Side-chain replacements in a nanobody against a restriction endonuclease

The target was a restriction endonuclease from Candidatus Tokpelaia sp.

Target sequence: MPAALDIAHNNILPWCASAGFAFGLSCFFTKRRKMAKIPDLTIMKSNHGKSFAFPDIIETIYDRKVIKFSNPSLLLQLKSAANNTISIINSLPGWTGRVNEFGNYVEIKFAEECLKLGLKYTSPKTTKGGIRATGYPDGFIDDAYPCYVEIKTYADGSENSSFRSFYFSPSASPKITQDASHLLVGFATTKTARLVSGKAHFTDMFLKQVKLKLEFQQNNKHIYNPAQLLQGQL

Starting nanobody (VHH), numbered sequentially rather than by an antibody scheme: EVQLVESGGGLVQPGGSLRLSCTASGMTGSLLGMGWYRQAPGNQRELAATILSDGTAYYADSVKGRFTISRDKNTVYLQMNSLKPEDTAVYYCHLFLLLGGKVLELYWGQGTQVTVSS

The two are predicted to dock like this:
């Protein structure tokens, strides 16, 4: 790696643009702070496809501990809320919306059932204080045993499938803002958008293996914009 | 901005009755539920009663048969009959909203004192 791209980036080098380059200094700073070094990319390549324990991922990336779930009374309440959710959804007319919206509908009904039991199930705030509708986790229960909750729906009979059903993309503004337990509540679904009675699965998110899949992405407005090319357009 | 205005608290003798009311304004989402939690000194806030947007009402076991919750638009009422000293608490109106079809938020009133003593 040439020096112009190398170690200087591991430090704030505001002076490296001559003092006379006012706009250049700001641009140079922004460029250097946004671009990763080549050795970092090599390290990322060597980790593609490797698995890490979920608590280690959360602690390493967000500096938050995943606490082993050990609150039997809360678990009984959550199981009751899940069973009630199944009963209520199955007593209503069949779902006619989009398939991806059914999972949101199940979460809303689960949150209502939590409210009936005095559990404060709400959307967690990000580290920046805002609320983000997407991403892990879906919900948070704020009481003496704080608990993040992820709601999943899965096709009945796919419990032992190797198909990916849990997907986690770390964010610079995550919804994980404190040490807490992490639970996943999985509802088995039928082909007619019902829930299977007695099939709400609870997972304490002490997963031994979460596989890292590296992706690089860019949208069309950069790919087809000559200003975004290192070389001229053909 | 969401605002909750509570009224109806006070001092009452055992066996007496009170009626709480709470009016919500400034809502920018779908109402999922309204009702009351209560907090006695030294205790955590607990559910007393809640009514969902479909009119279904739910009660803590300790108040079933004595308390009745009802809703008229954005106002929720709690009729409290056969009051006992253990009903002494600050009663907090709550509002449960669904914002943007996805985000679940709880809002609280400032609380109203209910005191049941001889």
């Amino acid at each position: 790696m040439p020096a112009a791209l190398d170690i200087a980036h591991n430090n704030i080098l505001p002076w490296c643009a001559s003092a006379g380059f006012a706009f250049g200094l700001s641009c140079f700073f922004t460029k250097r702070r946004k671009m990763a070094k080549i050795p970092d990319l090599t390290i990322m390549k060597s980790n593609h496809g490797k698995s890490f324990a979920f608590p280690d991922i959360i602690e390493t990336i967000y500096d938050r501990k995943v606490i082993k779930f050990s609150n039997p009374s809360l678990l009984l309440q959550l199981k009751s809320a899940a069973n009630n959710t199944i009963s209520i959804i199955n007593s209503l007319p069949g779902w006619t919306g989009r398939v991806n919206e059914f999972g949101n509908y199940v979460e809303i009904k689960f949150a209502e059932e939590c409210l009936k039991l005095g559990l404060k199930y709400t959307s967690p705030k990000t580290t920046k204080g805002g609320i983000r509708a997407t991403g892990y986790p879906d919900g948070f229960i704020d009481d003496a045993y704080p608990c993040y909750v992820e709601i999943k729906t899965y096709a009945d009979g796919s419990e032992n499938s190797s198909f990916r059903s849990f997907y986690f993309s770390p964010s610079a503004s995550p919804k994980i803002t404190q040490d807490a337990s992490h639970l996943l509540v999985g509802f088995a679904t039928t082909k007619t958008a019902r829930l299977v009675s007695g099939k709400a699965h609870f997972t304490d998110m002490f997963l031994k293996q979460v596989k890292l899949k590296l992706e690089f992405q860019q949208n069309n407005k950069h790919i087809y914009n000559p200003a975004q090319l290192l070389q001229g357009q053909l | 901005e969401v605002q909750l205005v509570e009224s109806g608290g006070g001092l009452v003798q055992p066996g007496g009755s009170l009626r709480l009311s709470c009016t919500a304004s400034g809502m920018t989402g779908s109402l999922l539920g309204m009702g009351w939690y209560r907090q006695a000194p030294g205790n955590q806030r607990e559910l007393a009663a809640t009514i969902l947007s479909d009119g279904t009402a739910y009660y803590a076991d300790s108040v079933k048969g004595r308390f009745t919750i009802s809703r008229d638009k954005n106002t929720v009422y709690l009729q409290m009959n056969s009051l006992k000293p253990e009903d002494t608490a600050v009663y907090y109106c709550h509002l449960f909203l669904l914002l943007g079809g996805k985000v679940l938020e709880l809002y609280w009133g400032q609380g109203t004192q209910v005191t049941v003593s001889s």

Every structure described here was predicted, and every statement about binding was inferred from those models rather than measured.

1. The Lys102→Ile replacement in the nanobody's CDR3 was expected to reduce affinity. The lysine had formed a salt bridge with target Glu107 and a hydrogen bond with Asn104, while resting against Ala133. Isoleucine can make neither polar interaction and merely lay against Asn104, which probably accounted for the cost in this setting. The starting design remained the parent.

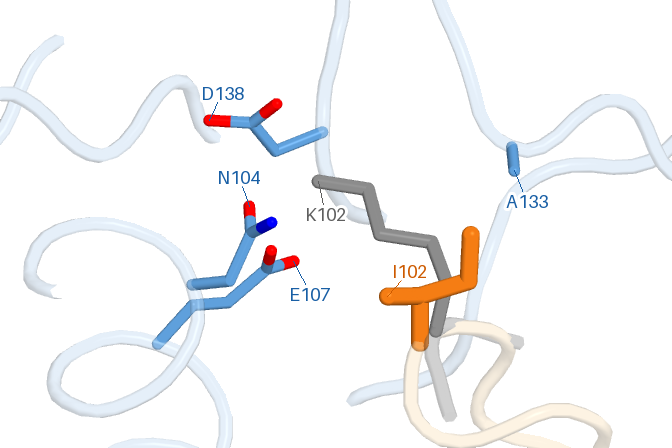
Lys102→Ile beside target Asn104, Glu107, Ala133 and Asp138, with the old side chain in gray, the new one in orange and target residues in blue. Dashes in these pictures mark polar contacts in a single prediction; only those that persist from model to model count as bonds in the text.

2. Phe96→Trp, also in CDR3, was computed to be neutral. Like phenylalanine, the indole covered Ala111 and Leu115 on the target helix, and it added contact with Glu112 and a hydrogen bond to the backbone of Tyr121. Meanwhile, binder Leu104 exchanged its contact with target Ala111 for one with Ile108. The larger ring thus seemed to redistribute the packing without net benefit, and Phe96 was kept.

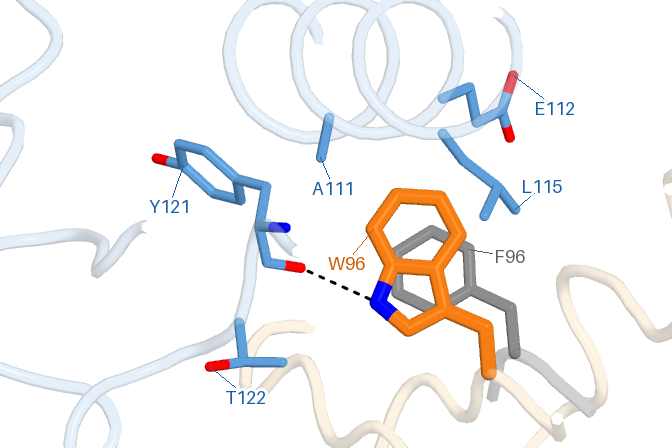
Phe96→Trp with target Ala111, Glu112, Leu115, Tyr121 and Thr122.

3. The CDR3 mutant Leu106→Asn was expected to be a stronger binder than the parent. Leucine had leaned on Lys120 in a target loop, whereas the asparagine amide formed a hydrogen bond to the backbone of neighboring Tyr121. Binder Leu104 traded its packing on target Thr122 for a backbone hydrogen bond to that residue, and binder Leu52 and Phe96 gained contacts with target Leu115 and Tyr121, respectively. A short polar side chain appeared to suit the loop's available backbone groups and may have helped the surrounding residues settle. This mutant became the parent.

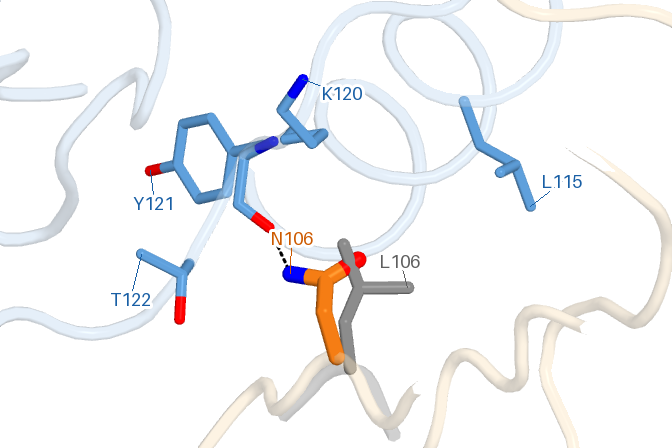
Leu106→Asn with target Leu115, Lys120, Tyr121 and Thr122.

4. Tyr58→His/Leu104→Tyr, pairing replacements in CDR2 and CDR3, was expected to enhance affinity. His58 stayed against target Lys116 but lacked the hydrogen bond that tyrosine had made to it. Tyr104 preserved leucine's contacts with target Ala111 and Tyr121 and its main-chain hydrogen bonds to Thr122 and Ser123. It also extended the packing to Glu107, Ile108 and Thr122 and formed a hydrogen bond to the Ile108 backbone. Elsewhere, binder Leu47 reached target Lys116, while binder Leu52 and Lys102 lost packing against target Leu115 and Asn104, respectively. The phenol ring spanning helix and loop was a plausible source of the gain, although the two replacements were not tested separately. Both were carried forward.

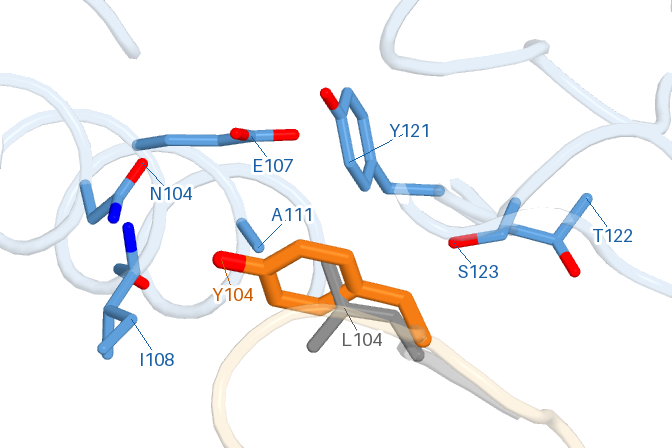
Leu104→Tyr among target Glu107, Ile108, Ala111, Tyr121, Thr122 and Ser123.

5. In CDR1, Leu32→Val/Gly33→Thr was computed to be strongly unfavorable. In the parent, Leu32 had only grazed target Ile108 and Glu112, and Gly33 had just reached Leu115. The mutant could not be placed reliably on the target, so no new contacts could be read. A β-branched residue in place of glycine might have crowded the helix or distorted the binder's backbone, but the shortening of residue 32 could also have contributed. Neither replacement was retained.

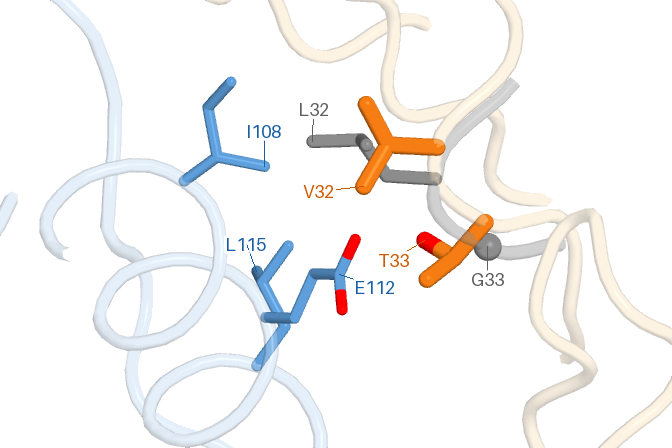
Leu32→Val/Gly33→Thr with target Ile108, Glu112 and Leu115.

6. The Thr50→Asp mutant, altered in CDR2, was expected to be a much weaker binder. Threonine had made only glancing contact with target Leu115, yet with aspartate the model gave no dependable bound arrangement. One possible explanation was the cost of stripping water from a carboxylate next to a hydrophobic side chain. The parent kept Thr50.

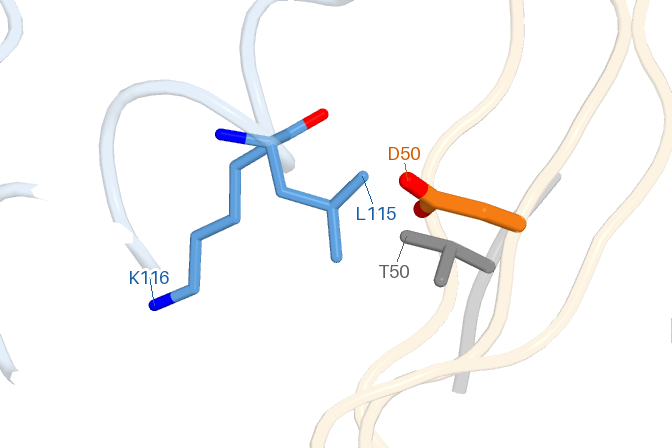
Thr50→Asp near target Leu115 and Lys116.

7. Leu52→Met, two residues along in CDR2, was computed to be favorable. The parent's leucine had packed only against target Lys116, whereas methionine lay across Glu112, Leu115 and Lys116. Binder Leu32 also closed on target Glu112, although binder Leu47 lost its contact with Lys116. The longer, unbranched thioether probably followed the helix surface more closely, meeting both the leucine and the aliphatic stems of the charged residues. Met52 was incorporated into the parent.

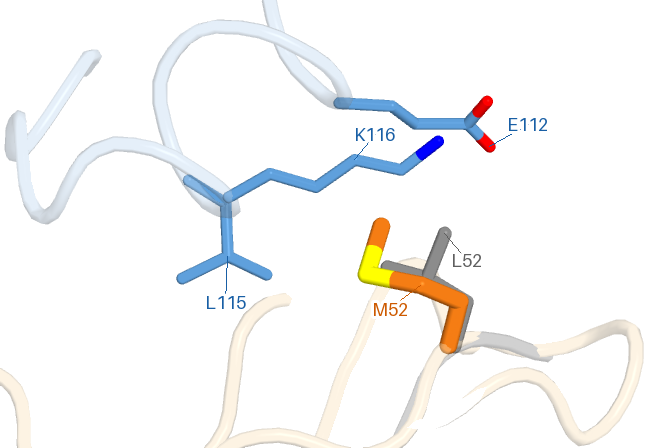
Leu52→Met with target Glu112, Leu115 and Lys116.

8. The adjacent CDR2 replacement Ser53→Arg was expected to leave affinity about the same. Serine had scarcely reached target Glu112. Arginine formed a salt bridge with it, but also brought its positive charge near target Lys109. Attraction and repulsion may have roughly cancelled on this mixed-charge stretch of helix, and the replacement was not adopted.

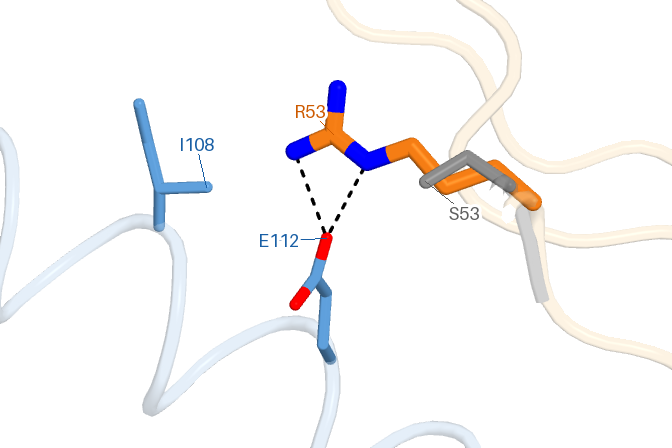
Ser53→Arg with target Ile108 and Glu112.

9. For the CDR3 double mutant Lys102→Thr/Tyr104→Arg, computed affinity was essentially unchanged. In this parent, Lys102 no longer had its original polar contacts and touched only target Ala133; threonine lay instead against Asn104, Glu107 and Ile108. Arg104 retained the tyrosine's packing partners and main-chain hydrogen bonds, added a salt bridge to target Glu107, and bonded to the backbone of Tyr121 rather than Ile108. Binder Asn106 switched its hydrogen bond from target Tyr121 to Thr122, binder Phe96 left Ala111 and Tyr121 for Thr122, and binder His94 met target Lys120. Gains and losses apparently balanced, though the share of each replacement could not be separated. The parent was retained.

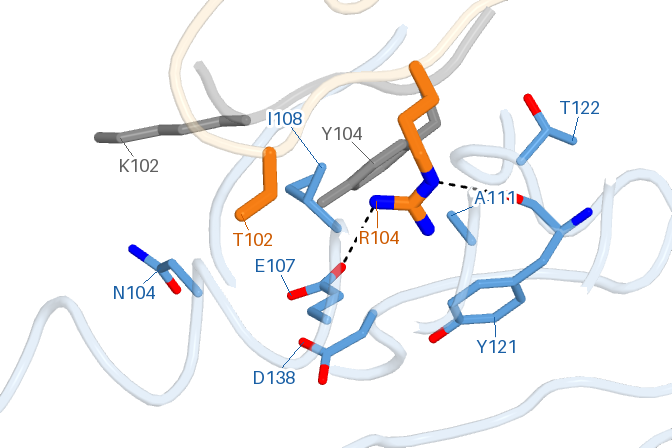
Lys102→Thr/Tyr104→Arg among target Asn104, Glu107, Ile108, Ala111, Tyr121 and Thr122.

10. His94→Trp, at the base of CDR3, was expected to reduce affinity sharply. Histidine had sat at the very edge of contact with target Leu115, and the mutant yielded no trustworthy model of the complex. The bulky indole may have had too little room, either against the target or within the nanobody, but the contacts did not establish a cause. His94 stayed in place.

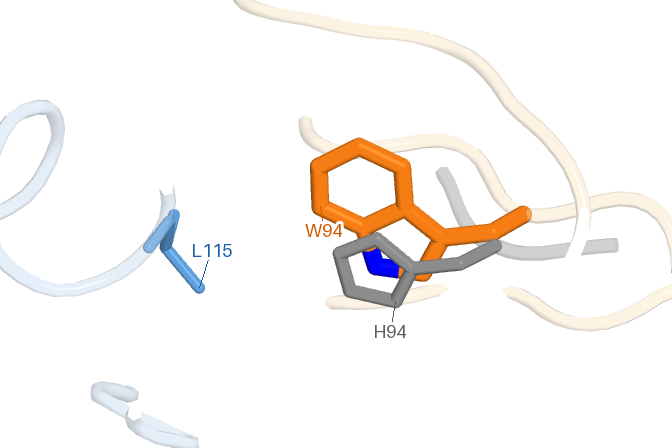
His94→Trp near target Leu115.

11. The CDR3 mutant Glu105→Leu was expected to bind about as well as the parent. Glutamate had rested on Ile131 in a target loop, and leucine only brushed it. Placing a hydrophobic side chain near a hydrophobic partner therefore produced no closer packing, which suggested that this side-chain contact contributed little. Glu105 was kept.

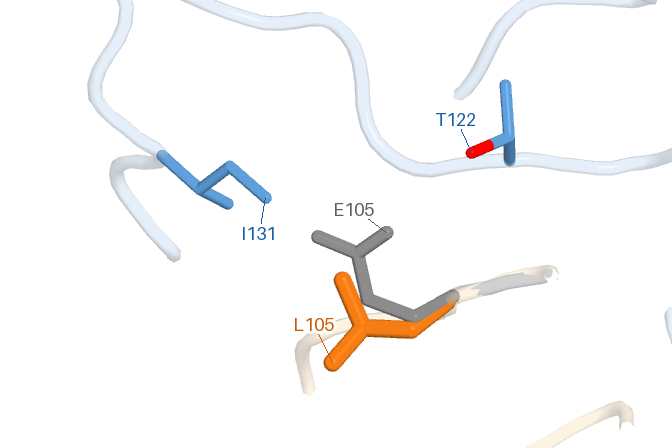
Glu105→Leu with target Thr122 and Ile131.

12. Tyr104→Ala in CDR3 was computed to be highly unfavorable. Alanine preserved the main-chain hydrogen bonds to target Thr122 and Ser123. It lost the ring's packing against Glu107, Ile108, Ala111, Tyr121 and Thr122, along with the hydrogen bond to the Ile108 backbone. Because only this side chain had been changed, the result implied that backbone pairing was not enough and that the space between the target's helix and loop needed filling. The parent kept its tyrosine.

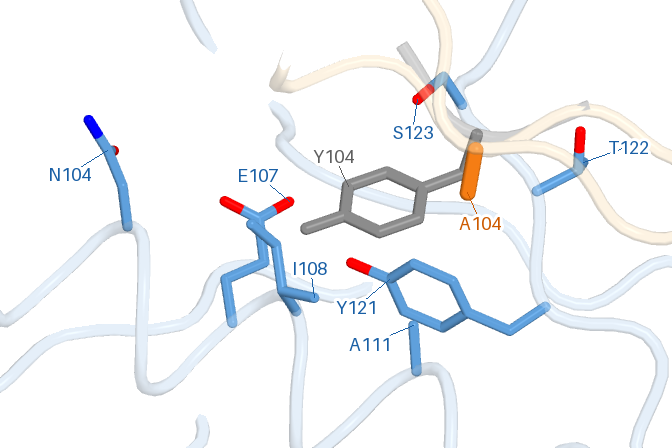
Tyr104→Ala among target Glu107, Ile108, Ala111, Tyr121, Thr122 and Ser123.

13. Val103→Leu in CDR3 had no appreciable effect on expected affinity. Leucine maintained valine's contacts with target Ile131 and Ala133 and also reached Arg132. The extra contact along this loop may have buried too little surface to matter, and the parent was left as it was.

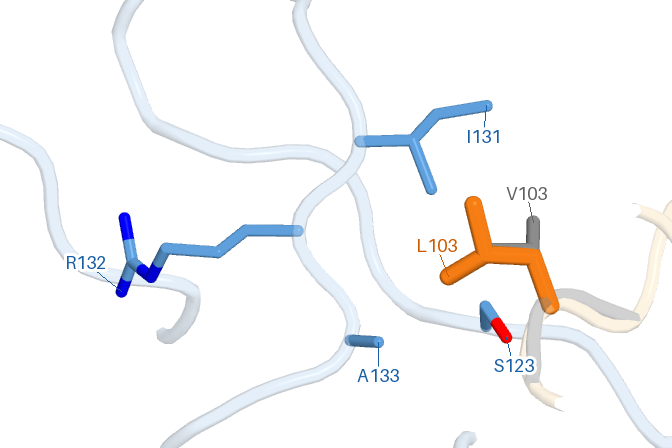
Val103→Leu with target Ser123, Ile131, Arg132 and Ala133.

14. At the same position, Val103→Phe was computed to be neutral as well. The ring lay against target Ser123 and Arg132 in place of Ile131 and Ala133, and binder Lys102 lost its contact with Ala133. Together with the leucine mutant, this suggested a permissive site that accepted hydrophobic side chains of several sizes without rewarding bulk. Val103 was retained.

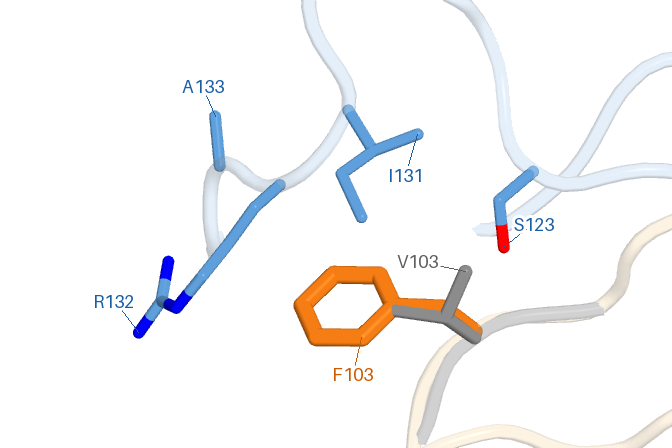
Val103→Phe with target Ser123, Ile131, Arg132 and Ala133.

15. Met52→Phe/Tyr104→Arg, spanning CDR2 and CDR3, was expected to give a far weaker binder. In the parent, Met52 had covered target Glu112, Leu115 and Lys116, and Tyr104 had bridged the helix and the loop bearing Tyr121. No credible binding geometry emerged for the mutant. Since Arg104 had been tolerated alongside Thr102, suspicion fell on the rigid phenyl ring at position 52. Arginine might have depended on that threonine, however, so neither replacement could be blamed alone. Both were discarded.

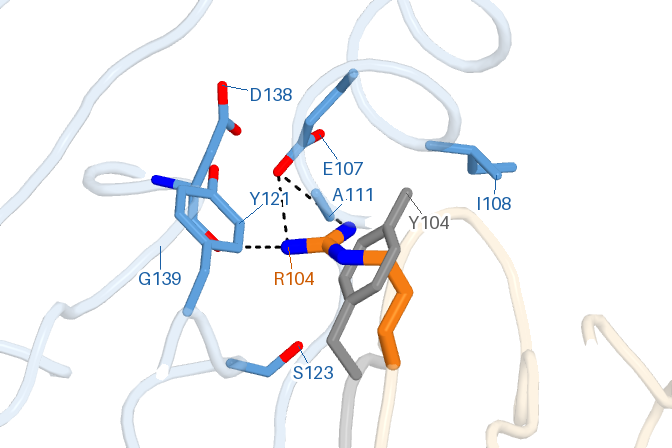
Tyr104→Arg among target Glu107, Ile108, Ala111, Tyr121, Ser123 and Asp138.

The best design overall was mutant 7, which carried Leu52→Met/Tyr58→His/Leu104→Tyr/Leu106→Asn. It was expected to be a much stronger binder than the starting nanobody, and its interface was predicted with confidence.

Final sequence: EVQLVESGGGLVQPGGSLRLSCTASGMTGSLLGMGWYRQAPGNQRELAATIMSDGTAHYADSVKGRFTISRDKNTVYLQMNSLKPEDTAVYYCHLFLLLGGKVYENYWGQGTQVTVSS

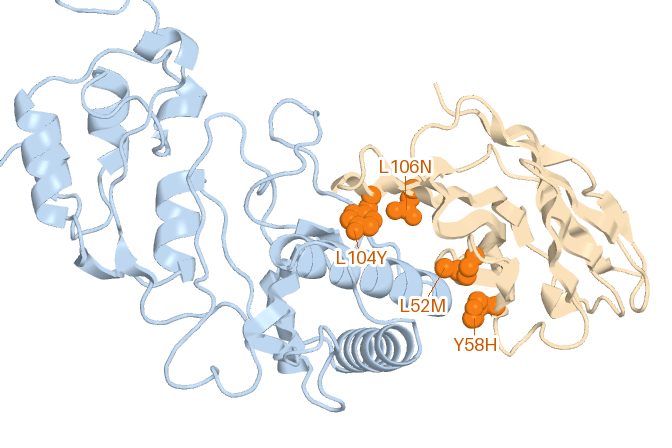
The whole final complex, with the target in pale blue, the nanobody in pale orange and the side chains that differ from the start as orange spheres.

Against this target, the predictions favored a binder that engaged both the helix from Asn104 to Lys116 and the following loop through Ser123. Binder position 104 was central, calling for a large side chain between the two while its backbone paired with target Ser123. Tyrosine served well, and arginine was comparable when accompanied by Thr102. The models also favored a small polar residue at binder position 106, able to bond to the backbone of target Tyr121, and a flexible methionine at 52, lying across target Glu112, Leu115 and Lys116. An aromatic residue at binder position 96 covered target Ala111 and Leu115. Binder Leu32, His58 and Leu98 added contacts along the helix, while framework Tyr37, Leu47 and Trp108 met the target loop at Gly118 and Lys120.

Extra bulk at binder positions 96 and 103, leucine at 105 and arginine at 53 brought no predicted benefit. The models disfavored cutting residue 104 back to alanine, combining Phe52 with Arg104, and exchanging Lys102 for isoleucine while the lysine held polar contacts. They also argued against adding bulk or charge near target Leu115: mutants altered at binder Gly33 (together with Leu32), Thr50 or His94 were all expected to lose much affinity, even though those residues had hardly touched the target.